Tuning an antibody against the metallopeptidase MepB

The starting design is an antibody Fv that sits against MepB, a metallopeptidase from Actinomycetes, using loops from both chains. Every structure and binding verdict here comes from computation, not experiment.

Target sequence: MRFRSFEQYAAAKDLNCHVAPEEQNSDYQSGIVEISEATWHIRTARTTPTKKGAFVAFWTRNDAGETVPFSPHNVRGGLLVFVEQDEHRGVFTFTAPHLERLGITSGSAAGKRGFRVYPSWCTGLNPQAAATQRAQAPAFSFY

Starting design: VH: QVQLVQSGAEVKKPGASVKVSCKASGYNFTKYEIHWVRQAPGQGLEWMGYIDIKGGSTKYNEKFRGKATMTSDTSASTAYMELSSLRSDDTAVYYCARFDLNPFISGYWGQGTTVTVSS VL: DIVMTQSPSTLSASVGDRVTITCKASQDDDAVEAWYQQKPGKAPKLLISDASNLESGVPSRFSGSGSGTEFTLTISSLQPDDFATYFCQQIDSTSWTFGQGTKLEIK

Modelled complex:
């Protein structure tokens, strides 16, 4: 079981945290971690060499076992999305309210089972991607 | 070896219905969605919708809502797509395909089922 | 809804040629893109996932790229086995959209 991005982040932040694997833990290093008495989902986004930003799957199963977007009620504290591109390493710390404003969790919007993130180092974005980058920027930091 | 094997060709009259089967093997059937795609003669590929096998819920392209009904039988590892009130423009090849949500990939397709609707 | 516009609709080429097929989405996507090859009477075969990831067993002469709303499939040196129809696909959370297709024919 490997959570390489989170382990690098935790080492950089001097955190001693245990990651519990989450159902989708293969291609996105999916897990749940407690940090400072808050519970976070973690993911590592995938980079497509010739496409800007990075893609992450973020879904859960409801009581009937169906794959659905997270809701404001089950997303806990929020979501950490790690991105590594060339020499750059960044993390998006999306709180539950921020995820709702972005339309990722199911609330006023239908929610999404996957979405794209645009770290600050991504340039040359079309207008829609640039607007998304600006909306995500409050969560973004280097590590 | 993941396989999706579909039922054989069908010839139907207008107004009839048809139920196409898609039998899965070589993987855990309940872990994936089955999507259905239509291809009319000489035309491109057209997404019809999917069934979430584990939960049984469906999502349809609005064009096919009320026309197509997607179901499954997990004990038989088989997905079904039924077309009702057939018209001549329902003549097409119908494919099933497995979709993986982790990552988002659709690499396994059935061989297709030709449905011909003629008077 | 997203509209995928694929061009050209038909492309005539010779063995050894380099060809490029383009697909354009009507909106920026937070989705995943794919390319398929289809031969007459056969199901579509996945060639490229996530815009540029070559699927196992697909010859290295196939490549994909994308920027913004525009995605391309390139075949660097056509072989006889490559004459087929090609489709782009965009996967958006719960739904799929296909381009209209490009028929690649022997000149």
């Amino acid at each position: 079981m490997r959570f390489r991005s989170f382990e690098q982040y935790a080492a950089a932040k001097d955190l001693n945290c245990h990651v519990a694997p989450e159902e989708q833990n293969s291609d996105y290093q999916s897990g749940i971690v407690e940090i400072s008495e808050a519970t976070w989902h973690i993911r590592t986004a995938r980079t497509t060499p010739t496409k800007k930003g990075a893609f992450v799957a973020f879904w859960t199963r409801n009581d009937a076992g169906e794959t659905v977007p997270f809701s404001p009620h089950n997303v806990r504290g929020g979501l950490l999305v790690f991105v590594e591109q060339d020499e750059h390493r960044g993390v998006f710390t999306f709180t539950a309210p921020h995820l709702e404003r972005l339309g990722i969790t199911s609330g006023s919007a239908a929610g999404k089972r996957g979405f794209r993130v645009y770290p600050s180092w991504c340039t040359g974005l079309n207008p829609q991607a640039a607007a998304t980058q600006r909306a995500q920027a409050p969560a973004f930091s280097f590590y | 070896q993941v396989q999706l094997v579909q039922s054989g060709a069908e010839v139907k009259k207008p107004g009839a219905s048809v139920k196409v089967s898609c039998k899965a093997s070589g993987y855990n059937f309940t872990k994936y969605e089955i999507h259905w795609v239509r291809q009319a003669p000489g035309q491109g590929l057209e997404w019809m919708g999917y069934i979430d096998i584990k939960g049984g819920s469906t999502k349809y392209n609005e064009k096919f809502r009320g026309k197509a009904t997607m179901t499954s039988d997990t004990s038989a590892s088989t997905a079904y797509m039924e077309l009702s009130s057939l018209r001549s423009d329902d003549t097409a090849v119908y494919y099933c395909a497995r979709f993986d949500l982790n990552p988002f990939i659709s690499g396994y397709w059935g061989q297709g089922t030709t449905v011909t609707v003629s008077s | 809804d997203i509209v995928m516009t694929q061009s050209p609709s038909t492309l005539s080429a010779s063995v050894g040629d380099r060809v490029t097929i383009t697909c354009k989405a009507s909106q920026d996507d937070d989705a995943v893109e794919a390319w398929y090859q289809q031969k007459p009477g056969k199901a579509p075969k996945l060639l490229i996932s996530d815009a540029s990831n070559l699927e196992s067993g697909v010859p290295s002469r196939f490549s994909g790229s994308g920027s913004g709303t525009e995605f391309t499939l390139t075949i660097s040196s056509l072989q006889p086995d490559d004459f087929a129809t090609y489709f782009c696909q965009q996967i958006d959370s719960t739904s799929w959209t296909f381009g209209q297709g490009t028929k690649l024919e022997i000149k």

Numbering runs sequentially along each chain. The third heavy-chain loop lies against target Tyr28, Phe55, Trp59 and Arg113, while the second meets target Glu66 and Thr67. Light-chain Asp30 and Glu33 form salt bridges with target Lys112 and Lys51, respectively. Each mutant is compared with the reference, the best design so far.

Problem. Heavy-chain Gly55 grazes target Ala64, Gly65 and Glu66, and light-chain Asp29 grazes target Arg116 and Tyr118. What follows from swapping glycine 55 to alanine and aspartate 29 to isoleucine?

Solution. Predicted affinity falls sharply. The mutant cannot be placed reliably on the target, and this pairing cannot show which swap is responsible.

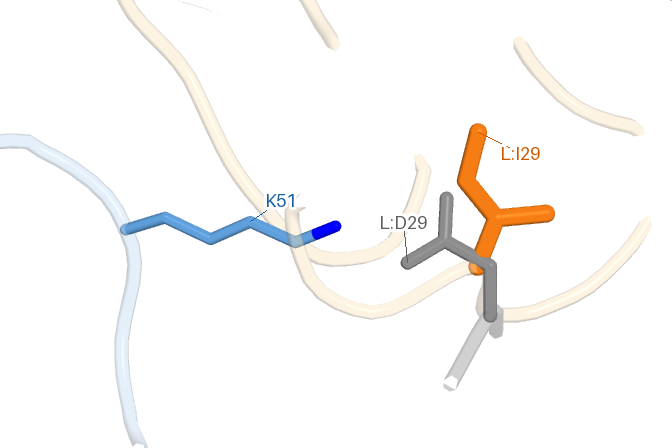
Light-chain aspartate 29 to isoleucine, overlaid on the reference pose near target Lys51, with the old side chain gray, the new orange and the target blue. Dashes in these pictures mark polar contacts in a single prediction; the text follows the consensus of the predictions, so the two can differ.

Problem. Heavy-chain Ser57 hydrogen-bonds to target Glu66, and light-chain Asp28 to target Asn126, Gln128 and Ala129. How do serine 57 to asparagine and aspartate 28 to isoleucine fare together?

Solution. The calculation strongly disfavors them and yields no trustworthy complex. Lost hydrogen bonds may be the cause, though neither swap is isolated.

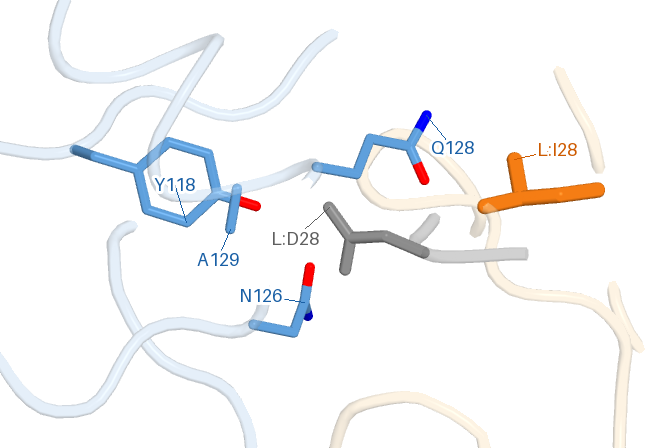
Light-chain aspartate 28 to isoleucine, with target Tyr118, Asn126, Gln128 and Ala129.

Problem. Heavy-chain Phe104 rests against target Phe55 and Arg113. What does phenylalanine 104 to serine do?

Solution. It is predicted to diminish binding greatly, leaving the placement uncertain. Small, polar serine probably cannot replace a ring lying against aromatic and cationic neighbors.

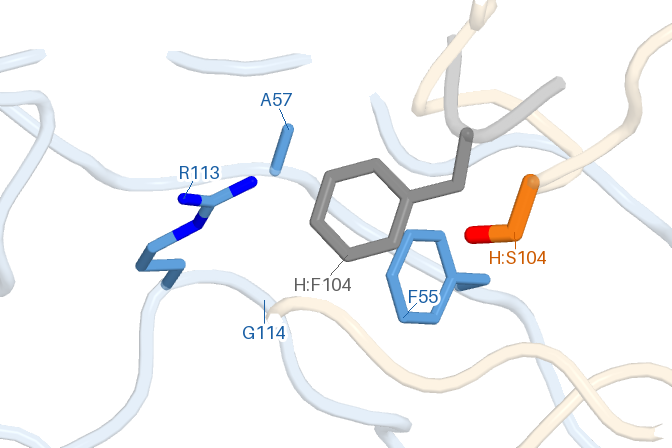
Heavy-chain phenylalanine 104 to serine, with target Phe55 and Arg113.

Problem. Light-chain Ser93 hydrogen-bonds with target Arg113, which heavy-chain Phe104 also touches. What if phenylalanine 104 to tyrosine accompanies serine 93 to alanine?

Solution. Predicted affinity falls steeply, and no dependable arrangement emerges. Tyrosine's added hydroxyl may fit badly, serine's lost hydroxyl may matter, or both.

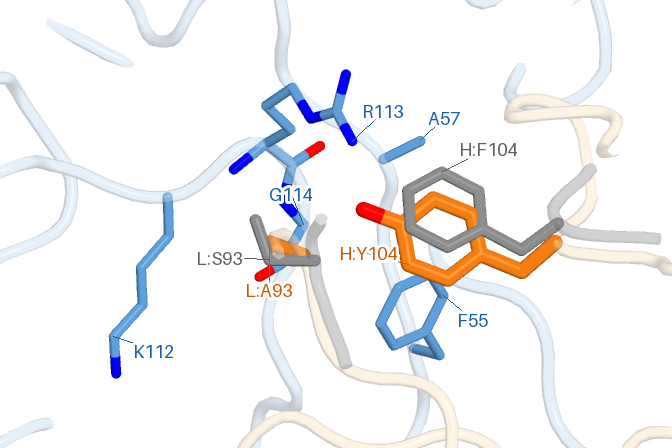
Heavy-chain phenylalanine 104 to tyrosine and light-chain serine 93 to alanine, with target Phe55, Lys112 and Arg113.

Problem. Light-chain Asp29 only brushes target Arg116 and Tyr118. What does aspartate 29 to isoleucine do alone?

Solution. It is heavily disfavored by the calculation, with no reliable complex, so this swap could account for the first mutant's result. Such faint contacts do not explain the loss; aspartate may support the loop's shape or complement the positive surface nearby.

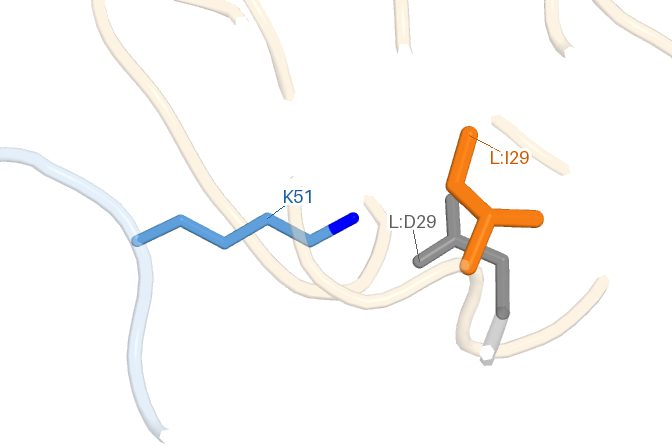
Light-chain aspartate 29 to isoleucine, overlaid on the reference pose near target Lys51.

Problem. Heavy-chain Glu33 forms a salt bridge with target Arg113. What comes of glutamate 33 to proline?

Solution. Predicted affinity falls far, and the docking becomes uncertain. Proline removes the charge and may also distort the backbone.

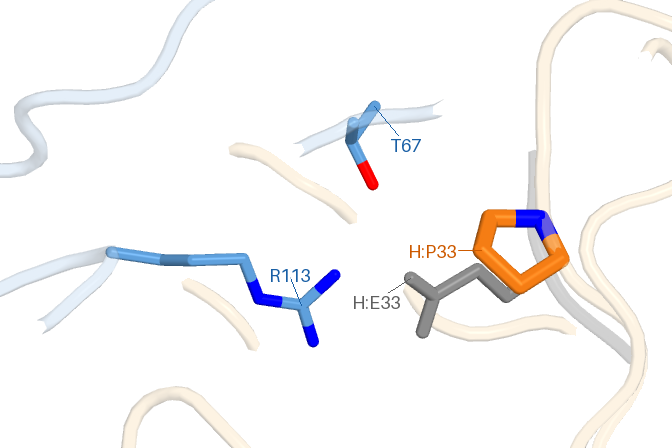
Heavy-chain glutamate 33 to proline, overlaid on the reference pose near target Thr67 and Arg113.

Problem. With heavy-chain Phe104 lying against target Phe55 and Arg113, how does phenylalanine 104 to glycine fare?

Solution. The calculation strongly disfavors it and finds no convincing placement. As with serine, the missing ring is the likely cause.

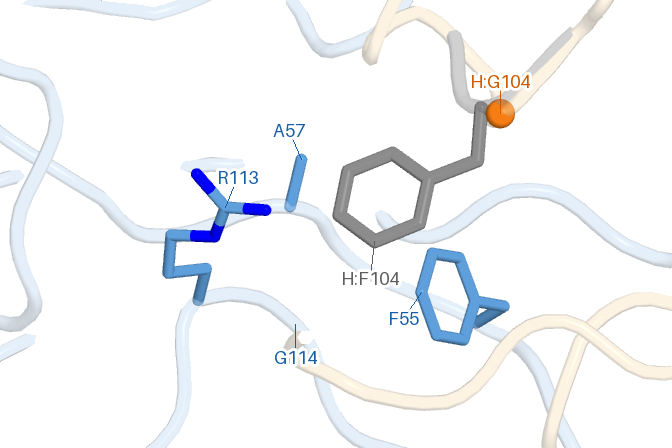
Heavy-chain phenylalanine 104 to glycine, overlaid on the reference pose near target Phe55 and Arg113.

Problem. Heavy-chain Pro103 nestles against target Asp27, Tyr28 and Arg46. What does proline 103 to aspartate bring?

Solution. Predicted affinity rises, and this mutant replaces the starting design as the reference. The new residue's backbone hydrogen-bonds to target Arg46. Backbone bonds also appear from heavy-chain Asn102 to target Tyr28 and from light-chain Ala31 to target Lys51, while light-chain Asp28 loses its bond to target Asn126. Releasing proline's constraint may let the loop settle better.

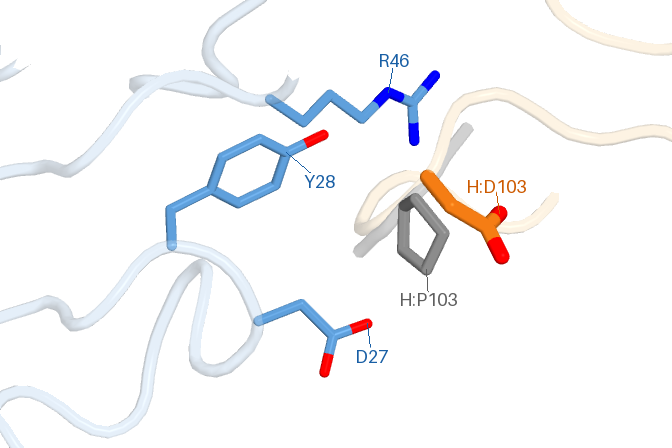
Heavy-chain proline 103 to aspartate, with target Asp27, Tyr28 and Arg46.

Problem. Heavy-chain Gly55 skims target Ala64 through Glu66, and the backbone of light-chain Ala31 bonds to target Lys51. What about glycine 55 to alanine with alanine 31 to glycine?

Solution. The pair is predicted to boost binding, and both swaps are carried forward. Heavy-chain Ala55 leans on target Gly65 and Glu66, light-chain Gly31 only grazes target Lys51 and Arg116, and light-chain Asp28 settles against target Gln128. The added methyl or a more flexible light-chain loop could help, but neither earns separate credit.

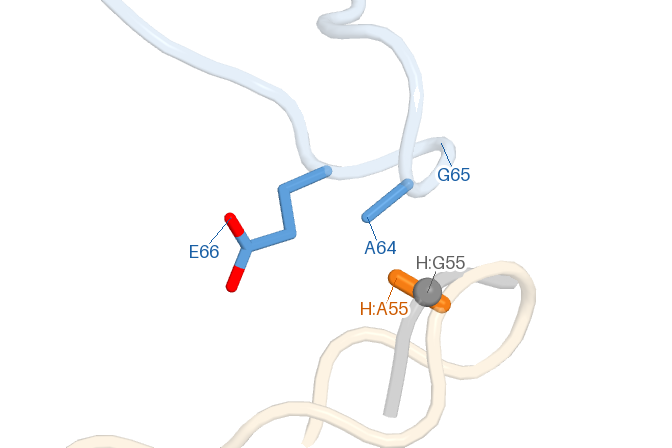
Heavy-chain glycine 55 to alanine, with target Ala64, Gly65 and Glu66.

Problem. Heavy-chain Asp52 now forms a salt bridge with target Arg61 and hydrogen-bonds to target Thr67. What does aspartate 52 to isoleucine do?

Solution. Predicted affinity falls sharply. Isoleucine touches target Glu66 without those polar bonds, and heavy-chain Ala55 loses contact with target Gly65. Its branched, nonpolar bulk probably fits this polar spot poorly.

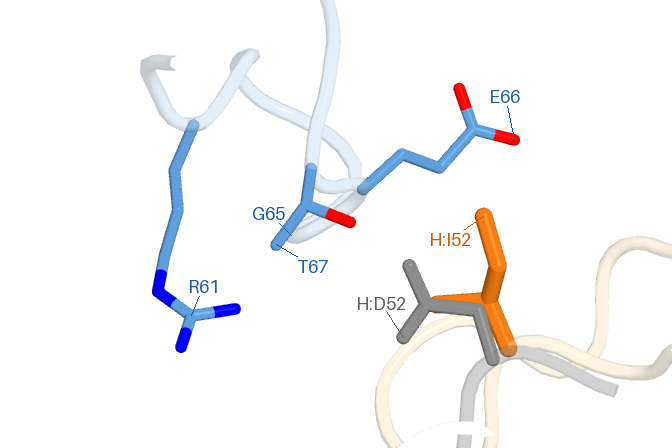
Heavy-chain aspartate 52 to isoleucine, with target Arg61, Glu66 and Thr67.

Problem. Light-chain Thr94 lies against target Arg113. How does threonine 94 to phenylalanine fare?

Solution. Favored by the calculation, it becomes the reference. The ring keeps that contact and reaches target Pro69, probably covering more surface. Heavy-chain Asn102 also gains contacts with target Asn25 and Asp27.

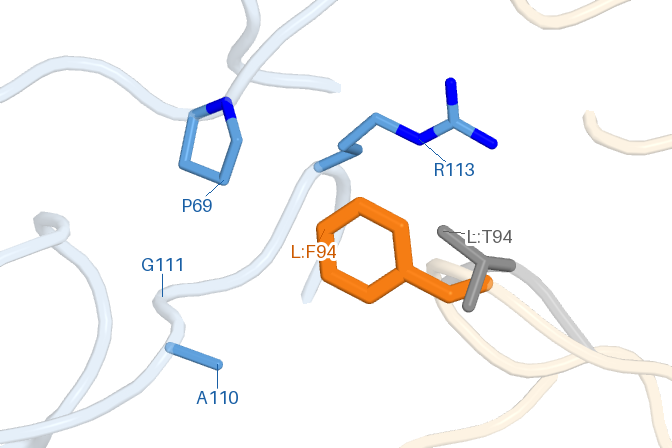
Light-chain threonine 94 to phenylalanine, with target Pro69 and Arg113.

Problem. In this reference, heavy-chain Asp52 touches target Glu66 and hydrogen-bonds to target Thr67. What follows from aspartate 52 to glycine?

Solution. Predicted affinity holds about level, and the reference keeps aspartate. Glycine makes no lasting target contact, which suggests that isoleucine's penalty comes from poor fit more than from missing bonds.

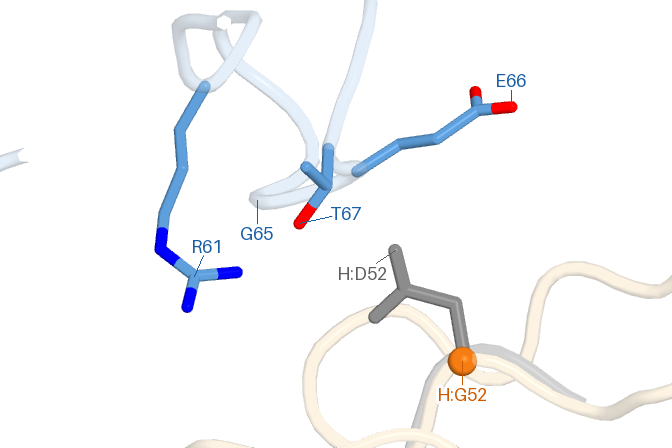
Heavy-chain aspartate 52 to glycine, with target Arg61, Glu66 and Thr67.

Problem. Heavy-chain Asp103 bonds to target Arg46 near the like-charged target Asp27. Light-chain Ser93 touches target Lys112 and bonds to target Arg113. What do aspartate 103 to tyrosine and serine 93 to tyrosine do together?

Solution. They are predicted to diminish binding greatly. Heavy-chain Tyr103 hydrogen-bonds to target Asp27 and touches target Arg46, but loses its backbone bond there. Light-chain Tyr93 meets target Gly111 and keeps only part of the bonding to target Arg113. Either ring may crowd the interface.

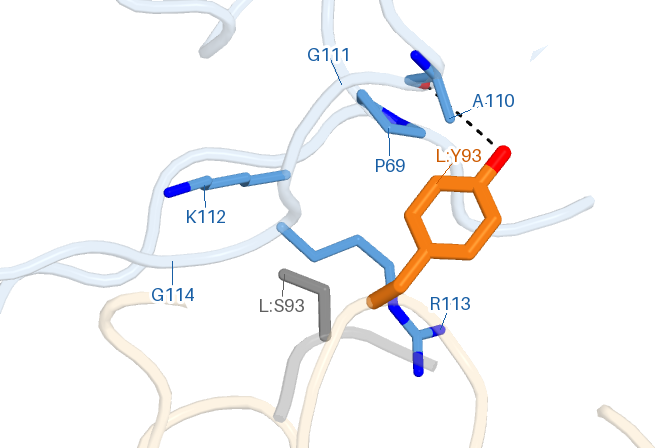
Light-chain serine 93 to tyrosine, with target Gly111, Lys112 and Arg113.

Problem. Light-chain Phe94 spans target Pro69 and Arg113. What results from phenylalanine 94 to leucine?

Solution. Predicted affinity falls steeply. Leucine loses target Pro69 and merely brushes target Ala110, Gly111 and Arg113. The ring's reach and flat face seem to matter beyond hydrophobicity alone.

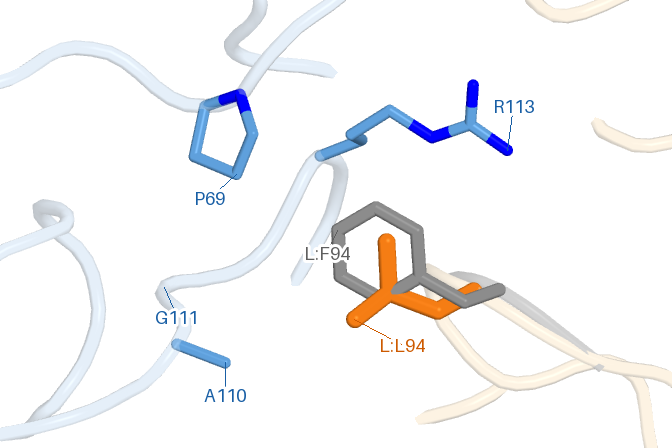
Light-chain phenylalanine 94 to leucine, with target Pro69, Ala110, Gly111 and Arg113.

The best design carries heavy-chain glycine 55 to alanine and proline 103 to aspartate, plus light-chain alanine 31 to glycine and threonine 94 to phenylalanine. Its interface is modelled confidently, and its predicted affinity is far above the starting design's.

Final design: VH: QVQLVQSGAEVKKPGASVKVSCKASGYNFTKYEIHWVRQAPGQGLEWMGYIDIKAGSTKYNEKFRGKATMTSDTSASTAYMELSSLRSDDTAVYYCARFDLNDFISGYWGQGTTVTVSS VL: DIVMTQSPSTLSASVGDRVTITCKASQDDDGVEAWYQQKPGKAPKLLISDASNLESGVPSRFSGSGSGTEFTLTISSLQPDDFATYFCQQIDSFSWTFGQGTKLEIK

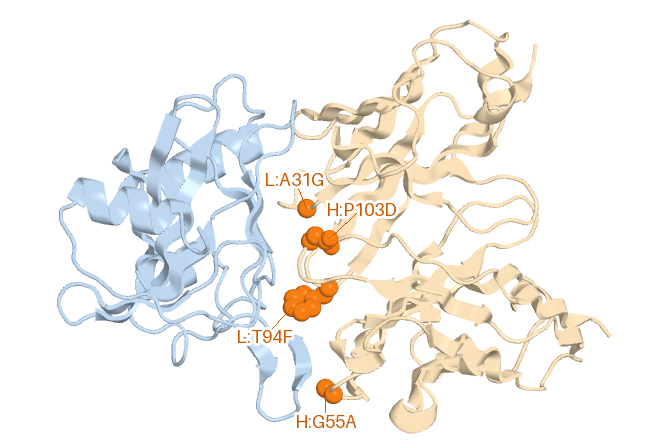
The final complex, with the target pale blue, the binder pale orange and the changed side chains as orange spheres.

The predictions favor a binder that surrounds target Arg113: phenylalanine at heavy-chain 104, also meeting target Phe55; phenylalanine at light-chain 94, reaching target Pro69; and glutamate at heavy-chain 33 for the salt bridge. They also prefer aspartate to proline at heavy-chain 103, and aspartate to isoleucine at light-chain 29. Support for heavy-chain Ala55 and Ser57 and light-chain Asp28, Gly31 and Ser93 comes only from paired swaps. Heavy-chain 52 accepts aspartate or glycine. The calculation disfavors branched bulk there, proline at heavy-chain 33, and the loss of either phenylalanine ring.